# Mutating a minibinder against a GIY-YIG nuclease family protein

The starting design was an 82-residue minibinder that set two helices and two strands against a GIY-YIG nuclease family protein from an Omnitrophica bacterium. All structures and outcomes described here were computed, and none was measured.

Target sequence: MMWYVYLLRCGNGALYTGISIDVATRVQQHQAGKGSSYVRQHGAQDVVYSEPHRTKSEAMKRECEIKGWTRRKKLGLFGTRLVPSA

Starting design: GPSAVPPIELDGVDLSPAEEARARAFLEERAREIAEQMPEEARETTRAALESGVPVPVPVLSVRREPDGTLAAVNSAKVVSQ

Predicted complex (target, then binder):
């Protein structure tokens, strides 16, 4: 069983960091008012990044690290880039 | 060689052979950049799951053709499944 650290884009553009064994189910919990009221209030748009970990402890450590990052550093994990033309 | 982490998926994108080669080289560099920000344990876990064929909810690197004809490298979070 793997634990995922994920980044969820909210309707206001904010990036929410969380962990779950089932990211889709966790997002549904947020939307149903179970969990983060911030995500419920602003809406879950899309999961823009996830990474697996073998244990909850490793996922929690990584979650804490990413929560301390600037938005620019988080964008380094998934941001769109232009592919140069020939 | 080892599978990229994040994986690269170009199936279904209409690319010339030259465009595909450029896109793949760019995405391989992009994948290395992302992987360097991942803990080694997470990279090993991703690689093992991909090699086993187990569906994993990981980001997938690809390109999207924009209306002006340019290519944008995108990272989307989707389940890579068997």
């Amino acid at each position: 069983m793997m634990w995922y650290v994920y980044l969820l884009r909210c309707g206001n553009g904010a990036l929410y960091t969380g962990i779950s064994i089932d990211v889709a189910t966790r997002v549904q919990q947020h939307q149903a008012g179970k969990g983060s009221s911030y995500v419920r209030q602003h809406g879950a748009q899309d999961v823009v990044y996830s990474e697996p970990h073998r244990t909850k402890s490793e996922a929690m450590k990584r979650e804490c690290e990413i929560k301390g990052w600037t938005r620019r550093k988080k964008l380094g994990l998934f941001g769109t880039r232009l592919v140069p033309s020939a | 060689g080892p599978s990229a982490v994040p994986p690269i998926e170009l199936d279904g994108v209409d690319l010339s052979p030259a465009e595909e080669a450029r896109a793949r080289a760019f995405l391989e560099e992009r994948a290395r950049e992302i992987a360097e920000q991942m803990p080694e344990e997470a990279r090993e876990t991703t690689r093992a799951a991909l090699e086993s064929g187990v569906p994993v909810p990981v980001p997938v690197l690809s390109v999207r053709r924009e209306p002006d004809g340019t290519l944008a490298a995108v990272n989307s979070a989707k389940v890579v499944s068997q």

Along the binder's first helix, Arg22, Phe26, Arg30, Ile34 and Gln37 met the target's C-terminal stretch, from Gly76 to Ala86. On its second helix, Glu41, Thr45 and Thr46 covered the area around target Pro52 and His53. The binder's first strand lay across target Tyr4, Tyr49 and Ser50, while Leu71 and Ala73 on its second strand formed backbone hydrogen bonds with target Val83 and Arg81. This design was the initial baseline.

## Trial 1: E41L and V63G

With E41L and V63G, predicted affinity fell sharply, and the pair was discarded. Binder Glu41 had hydrogen-bonded to target His53 and the Arg54 backbone, which a leucine side chain cannot do. Binder Val63 had only grazed target Val83, but glycine may have loosened the first strand. The variant could not be placed reliably, so neither explanation could be checked.

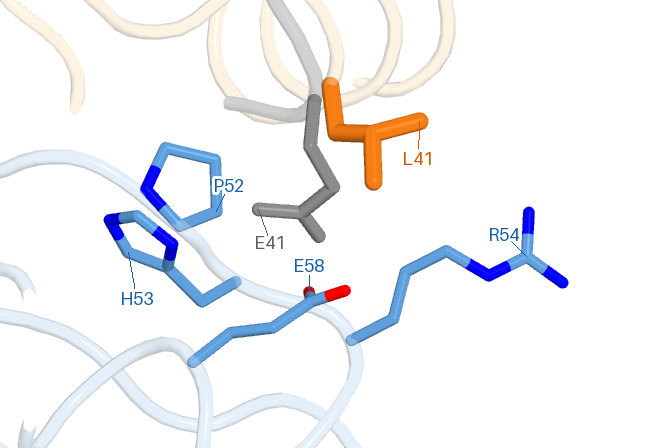
E41L is shown with the old side chain in gray, the new one in orange, and target Pro52, His53, Arg54 and Glu58 in blue. Here and below, any dashes link polar atoms that lie close in one sampled model; only those that persist from model to model count as bonds in the text.

## Trial 2: R30W and P39E

Combining R30W with P39E made predicted binding much weaker, and the baseline stood. Binder Arg30 had hydrogen-bonded to the backbone of target Gly76 and Gly79, and Pro39, in a binder loop, had rested against target Arg62. No dependable pose emerged. Tryptophan probably could not reproduce arginine's bonds, though losing the rigid proline may also have mattered.

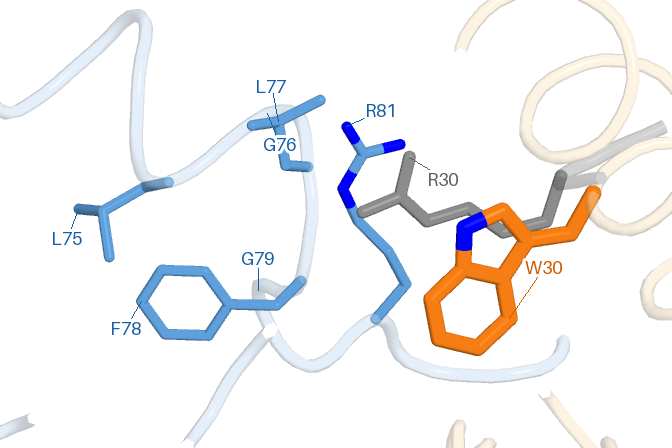
R30W, with the variant laid onto the earlier pose, appears beside target Gly76, Gly79 and Arg81.

## Trial 3: M38K

M38K alone lowered predicted affinity steeply and was rejected. Binder Met38, in the loop between the helices, had lightly touched target Tyr49, Glu51 and Arg62. Lysine may have brought a charge into a partly enclosed site better suited to a nonpolar chain, but the variant's placement was too uncertain to tell.

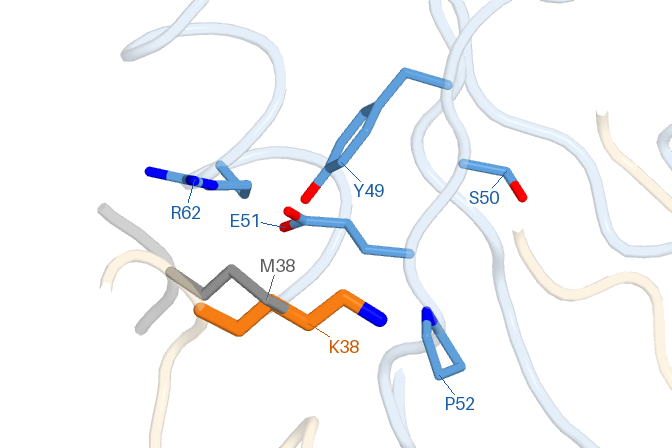
M38K is shown among target Tyr49, Glu51 and Arg62.

## Trial 4: T46L and A73D

T46L and A73D together gave weaker predicted binding, so neither was kept. On the binder's second helix, Leu46 met target Pro52 more loosely than threonine had. Binder Asp73 retained the backbone pairing with target Arg81 and added a bond to that backbone, but lost alanine's packing. Binder Pro57 also shifted its hydrogen bond from target Ser50 to Tyr4. Poorer packing at either mutated site could explain the decline.

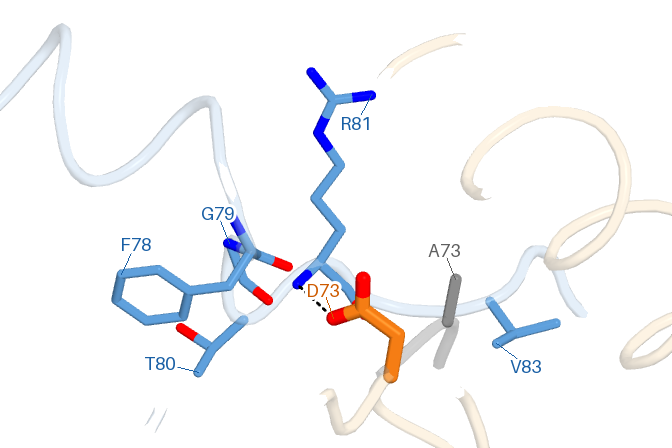
A73D is shown beside target Thr80, Arg81 and Val83.

## Trial 5: A72M

After A72M, predicted affinity was about the same, and alanine stayed. On the binder's second strand, Ala72 had only brushed the target's tail, whereas methionine lay against target Arg81 and Leu82. The added contact brought no evident benefit.

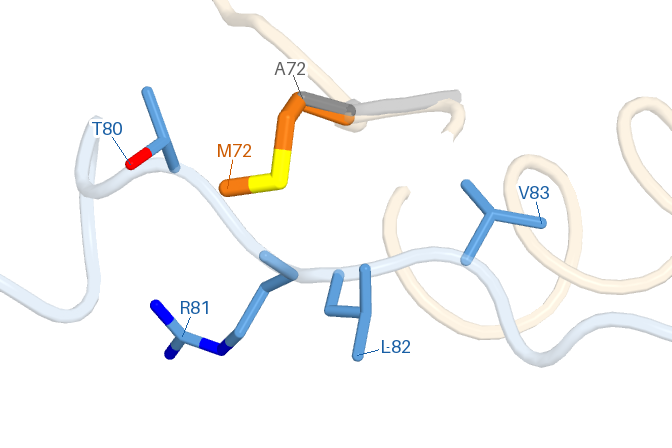
A72M appears alongside target Thr80, Arg81, Leu82 and Val83.

## Trial 6: N75Q

N75Q left predicted binding essentially unchanged and was not adopted. Asn75, on the binder's second strand, had hydrogen-bonded to the backbone of target Leu77 and leaned on Phe78. The longer glutamine kept both contacts and also reached the backbone of target Val48, suggesting room for either amide.

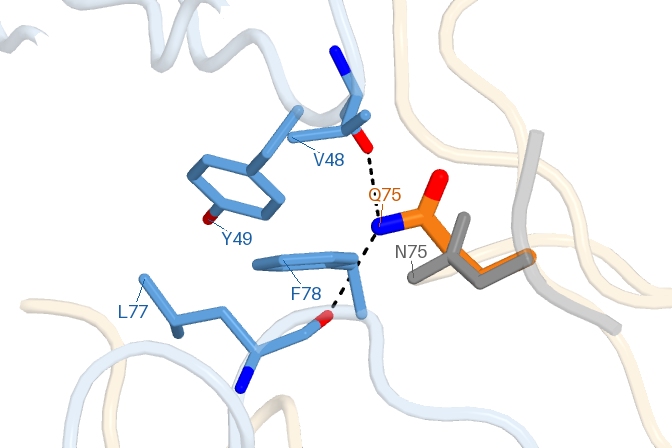
N75Q is shown with target Val48, Leu77 and Phe78.

## Trial 7: Q37N and N75A

Pairing Q37N with N75A caused a large fall in predicted affinity, and both were dropped. Binder Asn37 kept the hydrogen bonds to target Arg62 and Gly76 but no longer packed against Leu77. Binder Ala75 still met target Phe78 but could not bond to the Leu77 backbone. Both shorter side chains thus withdrew from the same target residue, a plausible cause that could not be assigned to either alone.

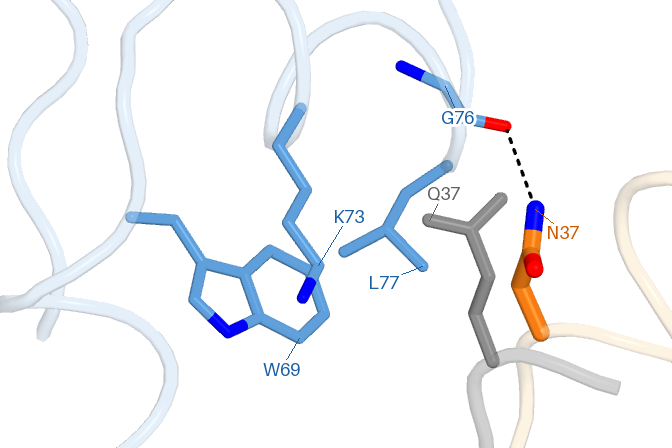
Q37N is shown near target Trp69, Lys73, Gly76 and Leu77.

## Trial 8: A42I and A77S

With A42I and A77S, predicted binding was far weaker, leaving the baseline in place. Binder Ala42 had sat just within reach of target Glu51, Pro52 and His53, and binder Ala77 had packed against target Tyr49. Isoleucine may have crowded the second helix, or polar serine may have suited the aromatic ring poorly. There was no trustworthy pose to distinguish these ideas.

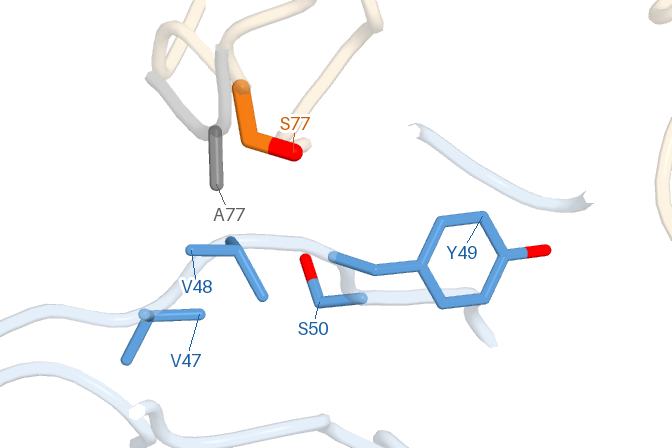
A77S appears beside target Val47, Val48, Tyr49 and Ser50.

## Trial 9: A49P

A49P sharply reduced predicted affinity and was set aside. This binder position exchanged a faint contact with target Met2 for one with Tyr4, and binder Arg22 lost its packing against target Ser85. These small changes hardly explain the result. Proline lacks a backbone amide hydrogen and may have distorted the second helix.

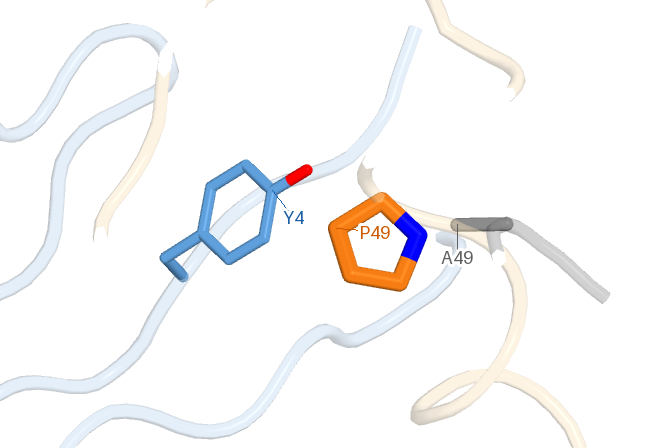
A49P, with the old binder laid onto the new pose, is shown near target Tyr4.

## Trial 10: Q37S and A72W

When Q37S was combined with A72W, predicted affinity fell, and the pair was rejected. Binder Ser37 kept its backbone bond to target Arg62 but lost the bond to Gly76 and the packing against Leu77. Binder Trp72 spread across target Thr80, Arg81 and Leu82. Since methionine had been tolerated at position 72, shortening Gln37 seemed the likelier cause, although it was not tested alone.

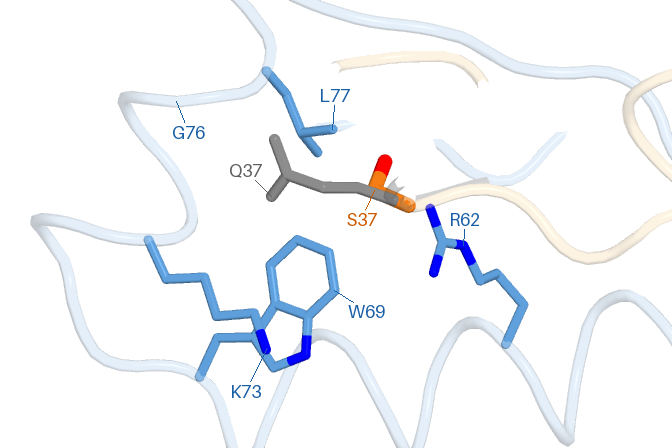
Q37S is shown with target Arg62, Gly76 and Leu77.

## Trial 11: P57V

P57V made predicted binding stronger and entered the baseline. On the binder's first strand, Pro57 had packed against target Tyr4 and made a backbone hydrogen bond to Ser50. Valine packed against both and bonded to both through its backbone. Neighboring binder Val56 gained contact with target Met2 and Pro52, while binder Thr46 loosened from Pro52. Valine favors strands and supplies the amide hydrogen that proline lacks, which probably improved the fit.

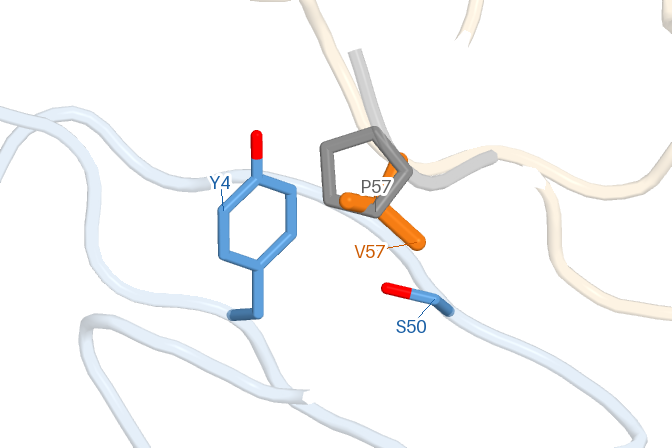
P57V is shown beside target Tyr4 and Ser50.

## Trial 12: N75Q

Repeated on the Val57 baseline, N75Q again made little difference to predicted affinity, and asparagine remained. Here binder Asn75 had simply rested against target Phe78, and glutamine added bonds to the backbone of target Val48 and Leu77. Losses elsewhere, including binder Arg30's packing against target Arg81, may have offset them.

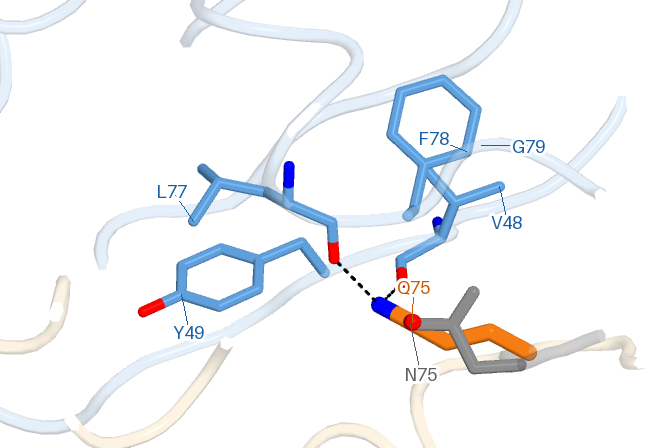
N75Q appears among target Val48, Leu77, Phe78 and Gly79.

## Trial 13: M38H and V74T

M38H with V74T produced much weaker predicted binding and was not carried forward. Binder Met38 had skimmed target Tyr49, Glu51 and Arg62, and Val74, on the binder's second strand, had hardly reached target Thr80. The new complex could not be modelled with confidence. The result echoed M38K, suggesting a preference for flexible, nonpolar methionine, though V74T may have contributed.

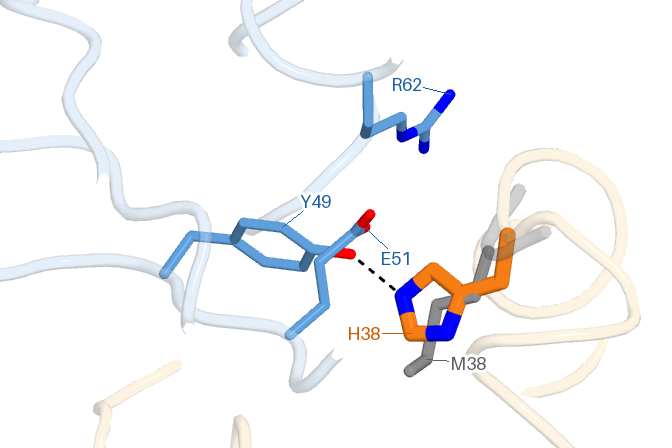
M38H is shown with target Tyr49, Glu51 and Arg62.

## Trial 14: V58L

With V58L, predicted affinity held roughly steady, and valine was retained. Either side chain at this position on the binder's first strand made only glancing contact with target Ser50 and Pro52, so the extra carbon apparently had little to engage.

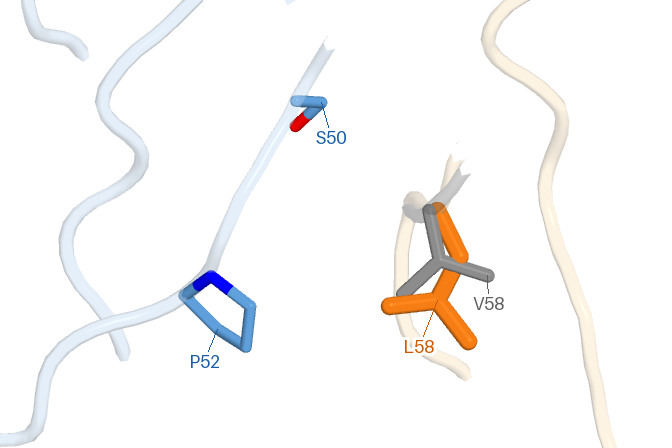
V58L is shown near target Ser50 and Pro52.

## Trial 15: T46I and A77I

T46I and A77I together raised predicted affinity, and both joined the baseline. Binder Ile46 packed against target Pro52, which threonine had been only grazing. Binder Ile77 kept alanine's packing against target Val47 and Tyr49, though the backbone bond to Val47 disappeared. Binder Ile34 meanwhile moved from target Leu77 to Tyr49 and Phe78. Larger nonpolar side chains plausibly covered these hydrophobic patches better, but neither mutation's share was isolated.

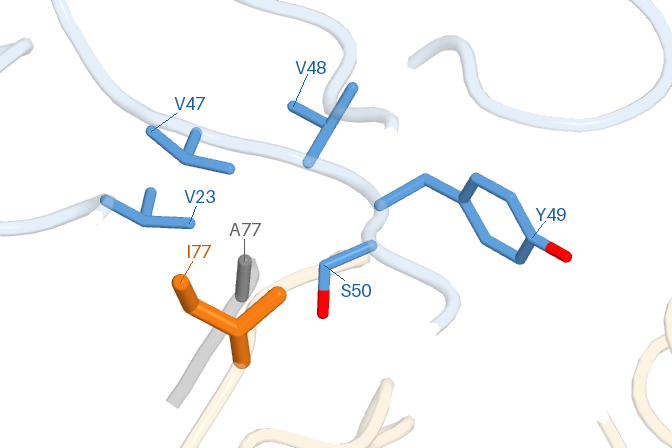
A77I appears with target Val23, Val47 and Tyr49.

## Trial 16: A23K

A23K weakened predicted binding greatly and was discarded. On the binder's first helix, Ala23 had just reached target Val83, whereas lysine found no consistent partner. Binder Arg22, Arg30 and Ile34 lost contacts with target Ser85, Leu77 and Tyr49, respectively, although other contacts formed. The long, charged side chain may have displaced the helix.

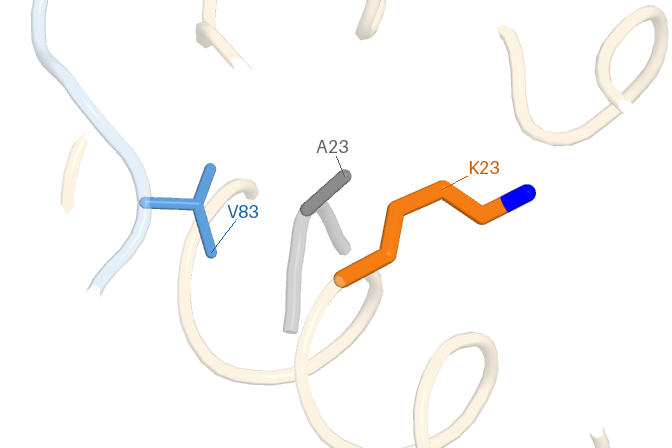
A23K is shown near target Val83.

## The design with T46I, P57V and A77I

The best design carried T46I, P57V and A77I. Its predicted binding was far stronger than that of the starting design, and its interface was modelled with confidence.

Final design: GPSAVPPIELDGVDLSPAEEARARAFLEERAREIAEQMPEEARETIRAALESGVPVVVPVLSVRREPDGTLAAVNSIKVVSQ

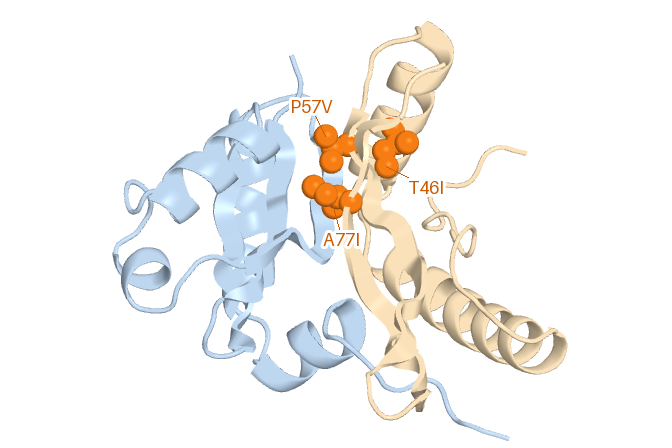
The whole final complex is shown with the target in pale blue, the binder in pale orange, and side chains that differ from the start as orange spheres.

Against this target, the predictions favored nonpolar cover for its strands: binder Val57 at target Tyr4, with its backbone free to hydrogen-bond, and binder Ile46 and Ile77, tested together, at target Pro52 and at Val47 and Tyr49. The target's tail was held by packing from binder Arg22 and Phe26 and by backbone pairing with binder Leu71 and Ala73. The predictions also favored keeping binder Met38 and, on the less direct evidence of paired mutations, the long hydrogen-bonding side chains of binder Arg30, Gln37 and Glu41.

They disfavored lysine at binder positions 23 and 38 and proline at 49, even though the original residues there scarcely touched the target. Enlarging the binder's side chains through A72M, N75Q or V58L offered no clear predicted gain, even where it added contacts.